The target was a DUF427 domain-containing protein from Rhodobacterales.

Target sequence: MGTEPEIVIEPAPGNWSIRAQGAVIGDTSRALLLRENGYEPVLYVPRDDLQMVFFDASDKTTHCPHKGDATYYHLVGKNRRDENVAWSYEAPIDAMTKIAGHLAFHKGAVTIDLVS

Starting minibinder sequence: MKEKLDLEEYEDEDKLVKALIEEIEELISENEEAILGDSPENLFKNKEVVKFMKELQKRAKELGLSKEDAAFVIMIAQKLIEIIIKKYKKKNQ

In silico complex, binder last:
Amino acid sequence: MGTEPEIVIEPAPGNWSIRAQGAVIGDTSRALLLRENGYEPVLYVPRDDLQMVFFDASDKTTHCPHKGDATYYHLVGKNRRDENVAWSYEAPIDAMTKIAGHLAFHKGAVTIDLVS
Amino acid sequence: MKEKLDLEEYEDEDKLVKALIEEIEELISENEEAILGDSPENLFKNKEVVKFMKELQKRAKELGLSKEDAAFVIMIAQKLIEIIIKKYKKKNQ
Repeated sequence: MGTEPEIVIEPAPGNWSIRAQGAVIGDTSRALLLRENGYEPVLYVPRDDLQMVFFDASDKTTHCPHKGDATYYHLVGKNRRDENVAWSYEAPIDAMTKIAGHLAFHKGAVTIDLVS
Repeated sequence: MKEKLDLEEYEDEDKLVKALIEEIEELISENEEAILGDSPENLFKNKEVVKFMKELQKRAKELGLSKEDAAFVIMIAQKLIEIIIKKYKKKNQ
């Protein structure tokens, strides 16, 4: 019973700092943690808690049957563009509505720290 | 509202830094207790700092800066705020 993959979304308690390329990319007390069996947990950060000036919209999209269609973002700096390092589900499937309007990041693209 | 930084100032790093220092020192002097009373880890969640950073982003967009140039301006402003806050707190020890 219960051997199938299951996705659980729950609040990630505390204050989280997101940094990259020498800059503060975001600060949030409203992060969500997505746990999917067989995968590392993923932190989802509300768009409103991010400095969107550092993100440029990508043409890349992917589809996950369990979440919906993901759109991607590049992380930009003065002379750098880290391509497709962030994604968001803007219209997820009904089961995943909690992560709508949140961004997640490839491991190593940003530094994410729990700071209190 | 304050006068906009012109495009020449954005394209000359030294002029950009000087202009931002002036604006940031004014921000702090007008909001001294609110800003200096906050802990360092809350600096970029501080209401007055957030308002300043949003206005700066808006001005960069209105000037037609590229995404990369706007990101650079915001990064410089963040570093300057940290530096200037530290100087004020060191003076008050």

All structures and the effects of all mutations were inferred from computational predictions, not measured.

The first variant combined A19S in helix 1 with F44Y and K45R in a loop. Binder Ala19 had no lasting contact with the target, while Phe44 rested on target Val24 and Lys45 on target Asp27. When these mutations were made, predicted binding went up. Arg45 formed a salt bridge with Asp27 and reached target Asn15, and Tyr44 covered both Val24 and Asp27. Ser19 stayed out of contact, so the loop's fuller engagement of the aspartate was the likeliest cause. This variant became the baseline.

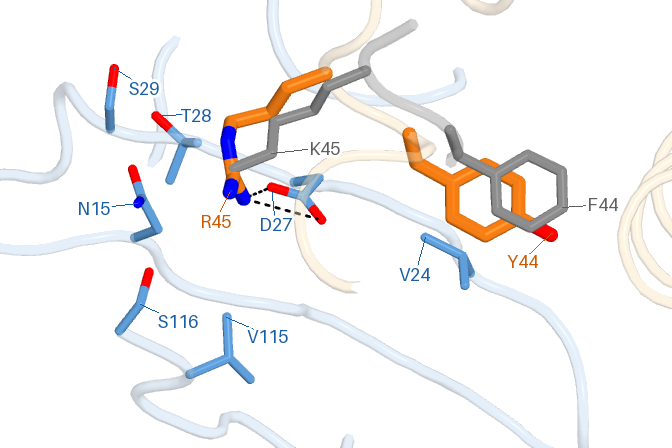
K45R and F44Y near target Asn15, Val24 and Asp27, with old side chains in gray, new ones in orange and target residues in blue. Each close-up shows one of several predicted models, with close polar atoms joined by dashes; a bond that most other predictions lack is treated as absent in the text.

Next came K67Q and I74V in helix 3. Binder Lys67 had hydrogen-bonded to the backbone of target Met52 and Phe55, and Ile74 had lain against target Val53 and Phe54. Compared with the baseline, the variant was predicted to bind better. Gln67 bonded to the backbone of Val53 and Phe55, while Val74 kept both hydrophobic partners. An amide can both donate and accept hydrogen bonds, which may have suited this exposed backbone, although neither mutation was tested alone. Both were carried into the new baseline.

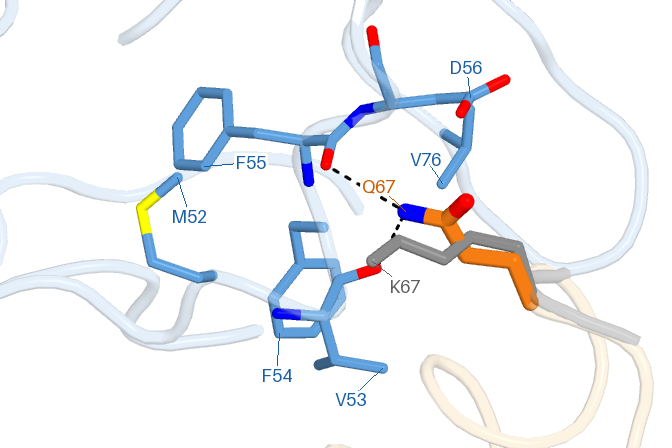
K67Q beside target Met52, Val53 and Phe55.

The binder was then altered by Q57E in helix 2 and Q67K and E68G in helix 3. Gln57 had hydrogen-bonded to target Gln51 and the Val53 backbone, which Gln67 also held. Glu68 had touched target Gly77 and Lys78 and paired with Arg81. The predicted grip loosened. Glu57 lost both hydrogen bonds, Lys67 returned to its earlier backbone partners, and Gly68 gave up the salt bridge. Any of these changes could have contributed.

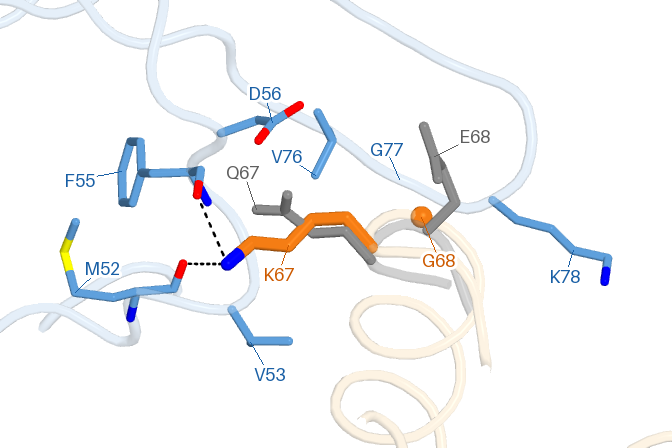
Q67K and E68G with target Met52, Phe55, Gly77 and Lys78.

Another variant paired E68G with M75L in helix 3, where Glu68 had bridged to target Arg81 and Met75 had touched target Ala23. With these mutations, predicted binding stayed about level, and the baseline was retained. Leu75 still met Ala23, whereas Gly68 only grazed the target. The salt bridge therefore seemed dispensable, perhaps because ion pairs exposed to water often contribute little.

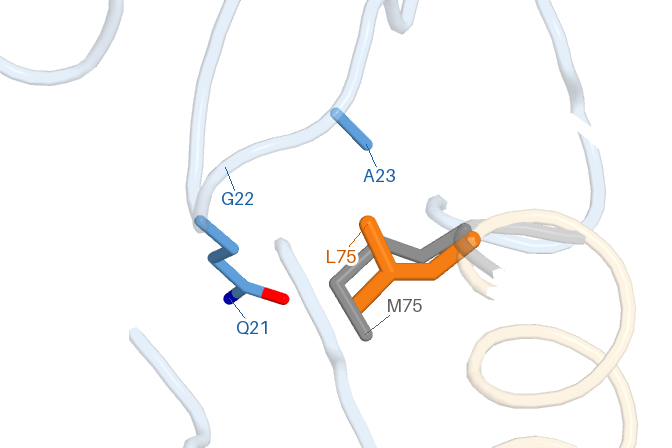
M75L near target Gln21, Gly22 and Ala23.

E68G, removing the same salt bridge, was also combined with I85V, at a helix 3 position without stable target contact. Predicted binding was judged about equivalent, and neither mutation was kept. Val85 remained off the interface, and Gly68 again only brushed target Gly77 and Lys78. This suggested that the earlier decline had come mainly from Q57E, Q67K or both.

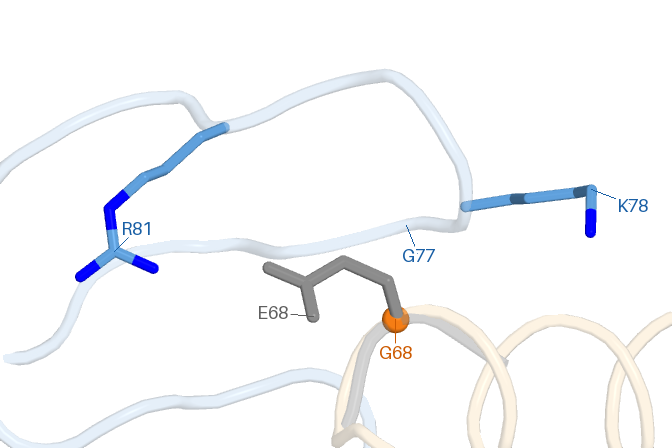
E68G near target Gly77, Lys78 and Arg81.

Y44A, E68T and F72A replaced the binder's tyrosine on target Val24 and Asp27, its glutamate by target Arg81, and a helix 3 phenylalanine on target Lys78. The modelled grip was greatly weakened. Both alanines kept their predecessors' partners, but Thr68 touched only Lys78, and binder Gln57 lost its backbone hydrogen bond. A methyl group buries much less surface than a ring, so losing one or both aromatics probably mattered most.

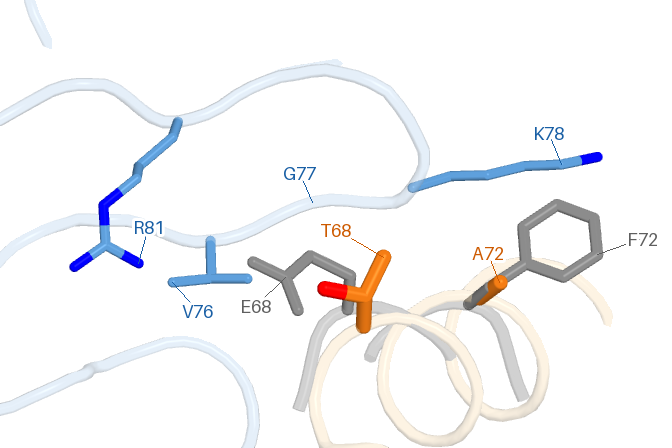
E68T and F72A beside target Gly77, Lys78 and Arg81.

Q67Y, E68L and F72Q changed the helix 3 residues that had engaged the target's backbone, Arg81 and Lys78, respectively. Once they were introduced, predicted binding fell sharply. Neither Tyr67 nor Leu68 held a steady contact, and Gln72 scarcely reached Lys78. This stretch of helix had apparently come away from the target, plausibly in part because tyrosine could not reproduce glutamine's backbone bonds.

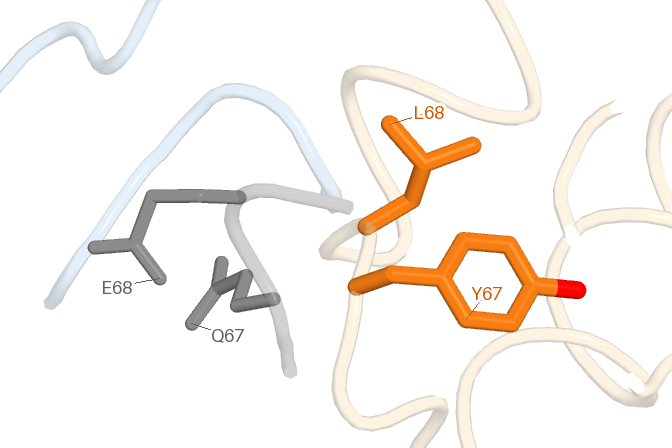
Q67Y and E68L, with the old binder superimposed on the new pose and no target residue near enough to draw.

The loop mutations S39T and E41G were tested with Q67K. Ser39 had lacked a stable partner, Glu41 had leaned on target Val115, and Gln67 had bonded to target Val53 and Phe55. Against the baseline, computed binding was far worse. Thr39 gained no contact, Gly41 barely reached the target, and Lys67 bonded to target Met52 in place of Val53. Glycine may have made the loop too flexible, compounding the loss of the amide.

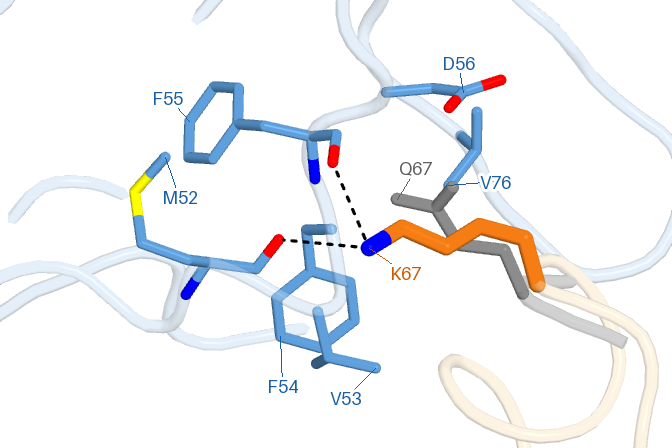
Q67K among target Met52, Val53, Phe55 and Asp56.

The binder next received E41G, which removed the side chain on target Val115, and V50K, at a helix 2 site that did not engage the target. Its predicted hold slackened greatly. Gly41 only skimmed Val115, and Lys50 found no partner. The Val115 contact had also vanished in the E68G and I85V variant without penalty, so contacts explained little. A floppier loop or disturbed packing within the binder was possible.

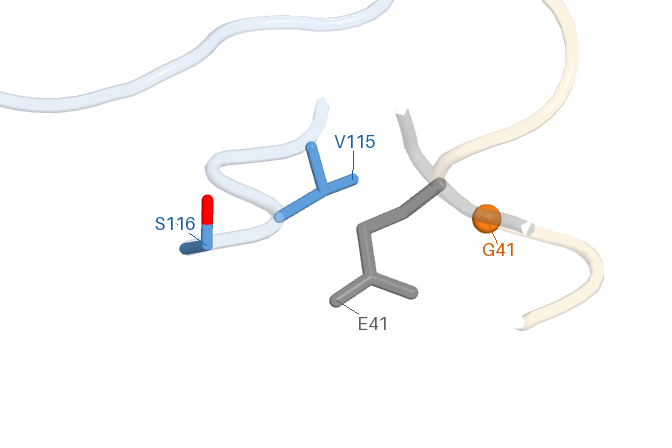
E41G near target Val115 and Ser116.

Y44N, Q67R and A70S altered the ring on target Val24 and Asp27, the backbone-binding glutamine, and a helix 3 alanine just within reach of target Val53. With these in place, predicted binding dropped steeply. Asn44 and Ser70 kept similar neighbors, but Arg67 lay against target Val53 and Val76 without bonding to the backbone. The missing hydrogen bonds and the smaller surface at position 44 were both plausible causes.

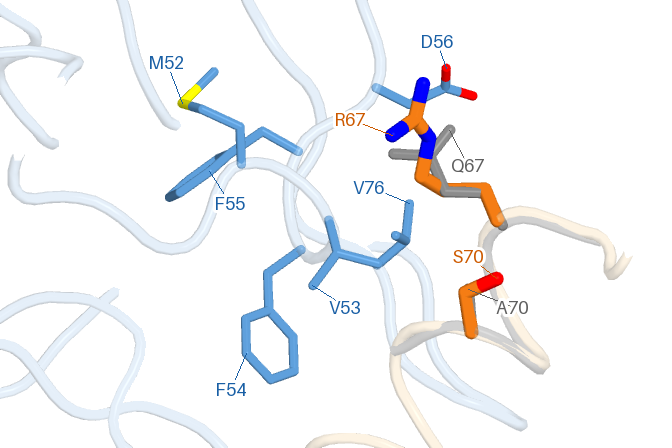
Q67R and A70S with target Val53, Phe55 and Val76.

Q57W, D69E and V74Y were made together. Gln57 had bonded to target Gln51 and Val53, Asp69 in helix 3 had paired with target Lys78, and Val74 had sat on target Val53 and Phe54. The variant's predicted binding was judged far poorer. Trp57 touched target Met52 and Val53 without hydrogen bonds, and Glu69 lost the salt bridge despite keeping its charge. Tyr74 gained a bond to Gln51, but two large rings may have crowded this patch.

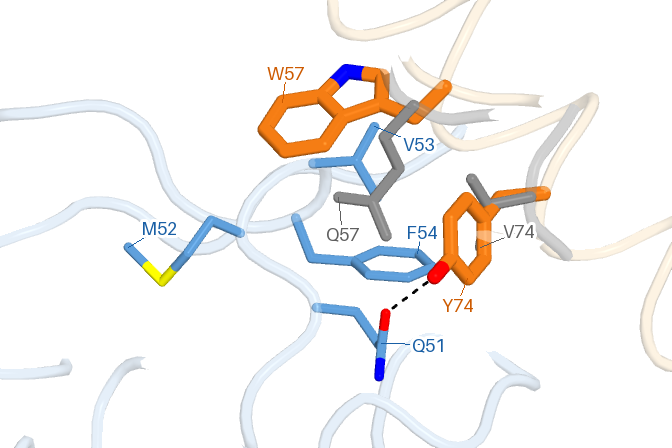
V74Y and Q57W around target Gln51, Met52, Val53 and Phe54.

Q57E and M75L changed the binder residues facing target Gln51 and Val53 in one case and Ala23 in the other. The computed grip became much looser. Glu57 kept the Val53 backbone bond but lost the one to Gln51, while Leu75 stayed on Ala23. Because M75L had appeared tolerable earlier, suspicion fell on the glutamate, which lacks glutamine's hydrogen-bond donor and is costlier to remove from water.

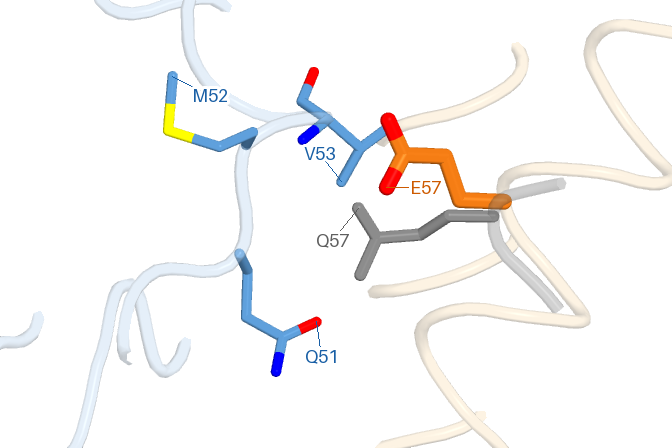
Q57E beside target Gln51, Met52 and Val53.

Q57E was then joined by A34D in helix 1, where Ala34, unlike the hydrogen-bonded Gln57, had no regular target contact. When both were made, predicted binding went down. Asp34 remained out of contact, and Glu57 touched target Val53 with neither hydrogen bond. Every variant containing Q57E had declined, which pointed to a need for the neutral amide, though the contacts did not explain the differing sizes of the losses.

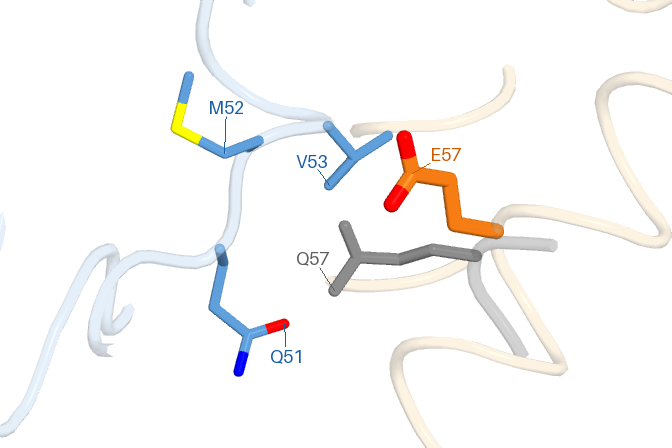
Q57E with target residues Gln51 to Val53.

Q57F, Q67E and A71F replaced two backbone-binding glutamines and a helix 3 alanine nestled against target Val53 and Phe54. Relative to the baseline, binding was predicted to be far weaker. The binder shifted, and Phe71 spread across a patch including target Gln21, Ala23, Phe54 and Val76. Neither Phe57 nor Glu67 bonded to the backbone, and Glu67, though paired with target Arg81, sat near the like charge of target Asp56. Crowding, repulsion and lost bonds could all have contributed.

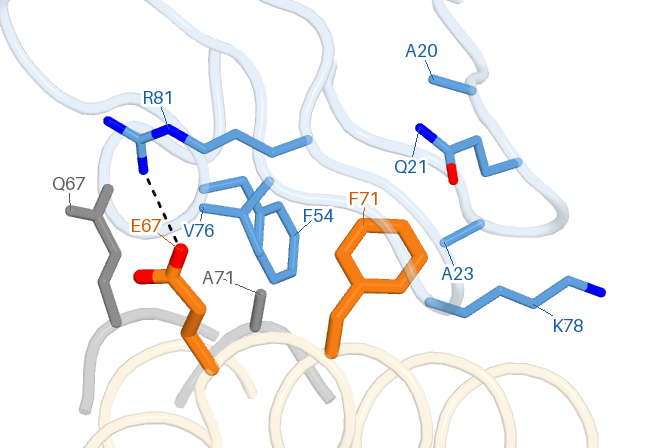
A71F and Q67E among target Gln21, Ala23, Phe54, Val76 and Arg81.

The binder was also modified by E41Y, R45N and A71F. Glu41 had touched target Val115, Arg45 had paired with target Asp27, and Ala71 had fitted against target Val53 and Phe54. Its expected hold weakened severely. No reliable binding arrangement emerged, so new contacts could not be assigned. A bulky ring at a close-fitting site, together with loss of the loop's arginine, offered a possible explanation.

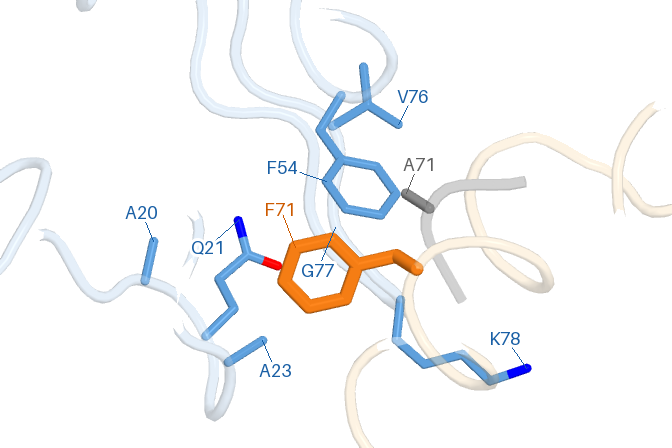
A71F near target Ala23, Phe54 and Val76.

E41K, R45K and F72W changed the residues that had met target Val115, Asp27 and Lys78, respectively. On making them, predicted binding fell a long way. Lys41 had no stable contact, and Lys45 hardly reached target Asn15 and Asp27, while Trp72 remained on Lys78. Binder Tyr44 also lost Asp27. Positive charge alone seemed insufficient at position 45, where arginine offers greater reach and a broader bonding group, but its role was not isolated.

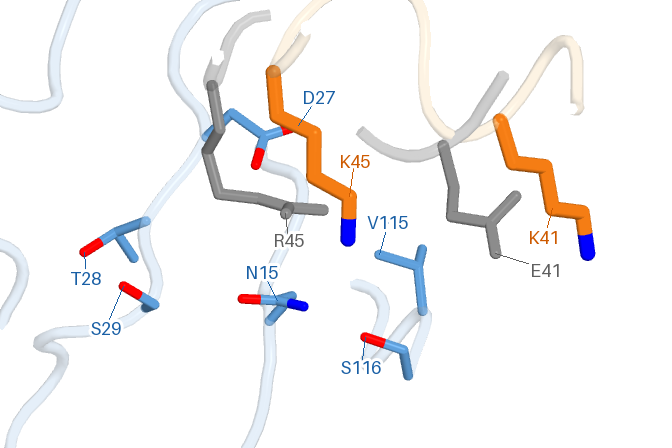
R45K and E41K near target Asn15, Asp27 and Val115.

E41N, R45Q and E68A replaced the glutamate on target Val115 and the salt-bridge partners of target Asp27 and Arg81. Modelled binding was judged worse than the baseline's. Both salt bridges disappeared, but Asn41 hydrogen-bonded to target Ser116, Gln45 to target Ser29, and the backbone of binder Tyr44 to Asp27. These new bonds may have partly offset the loss of arginine.

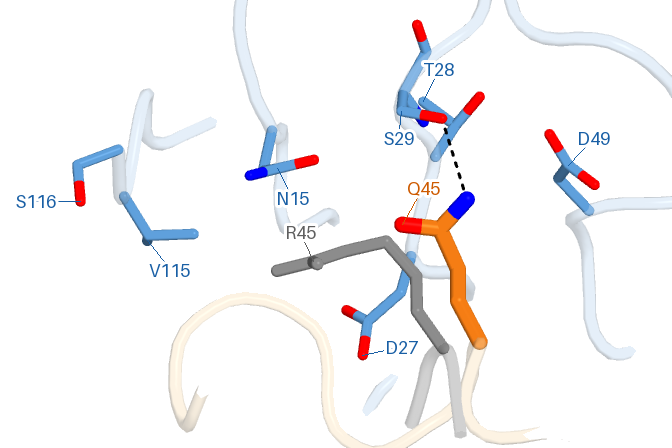
R45Q beside target Asp27, Thr28 and Ser29.

R45K was combined with Q78E in helix 3. Arg45 had bridged to target Asp27, and Gln78 had lain against target Val24 and hydrogen-bonded to its backbone. The predicted grip was drastically loosened. The binder could not be placed with confidence, so any explanation was tentative. Glutamate cannot ordinarily donate a hydrogen bond to a backbone carbonyl, and the pair may have weakened neighboring anchors at once.

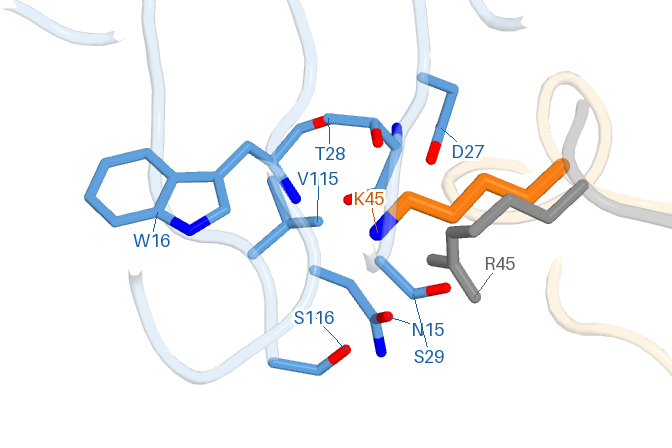
R45K near target Asn15 and Asp27, with the variant superimposed on the baseline's pose.

A71E, F72V and V74D altered the two small binder residues on target Val53 and Phe54 and the ring on target Lys78. With these mutations, predicted binding went far down. Again there was no trustworthy placement from which to read contacts. Pressing two carboxylates onto a hydrophobic patch would strip them of water without supplying partners, and this was the likeliest difficulty.

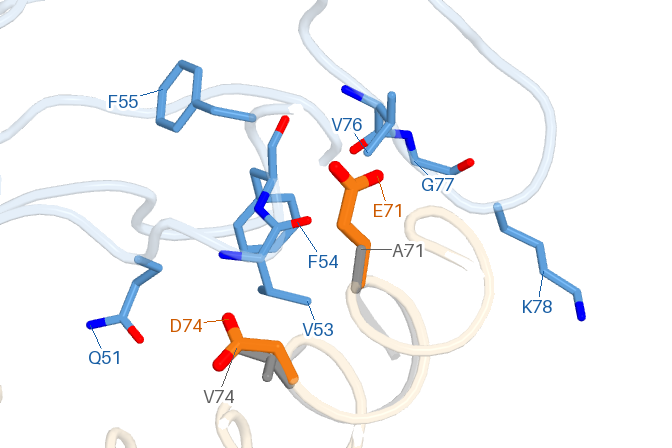
A71E and V74D near target Val53 and Phe54, with the variant overlaid on the baseline's pose.

The best design overall was the second variant, carrying A19S, F44Y, K45R, K67Q and I74V. It was predicted to bind far better than the starting design, with a confidently modelled interface.

Final sequence: MKEKLDLEEYEDEDKLVKSLIEEIEELISENEEAILGDSPENLYRNKEVVKFMKELQKRAKELGLSQEDAAFVVMIAQKLIEIIIKKYKKKNQ

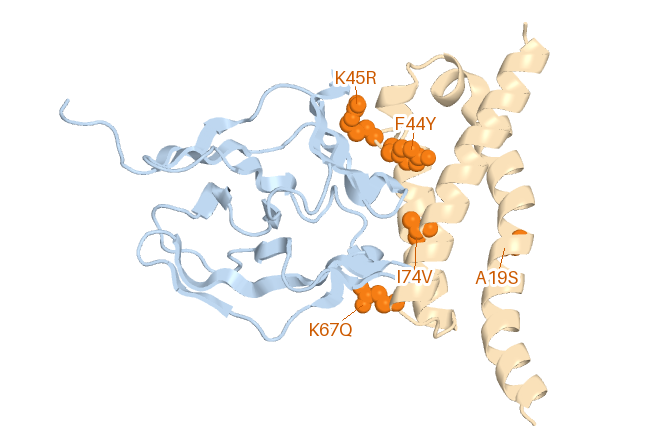
The whole final complex, with the target in pale blue, the binder in pale orange and side chains that differ from the start as orange spheres.

The predictions favored a binder that met this target's exposed backbone with neutral amides: Gln57 at target Val53, Gln67 at target Val53 and Phe55, and Gln78 at target Val24. They favored small hydrophobic residues at binder positions 71 and 74, against target Val53 and Phe54. Around these, the preferred design placed Arg45 at target Asp27, Tyr44 over target Val24 and Asp27, and Phe72 along target Lys78. Binder Glu68 appeared dispensable, and position 75 accepted leucine.

Variants fared worse in the predictions when they put charges or rings in place of the glutamines, bulk or acids at positions 71 and 74, smaller residues in place of the aromatics or Arg45, or glycine at loop position 41. Because mutations always came in groups, each of these preferences remained an inference.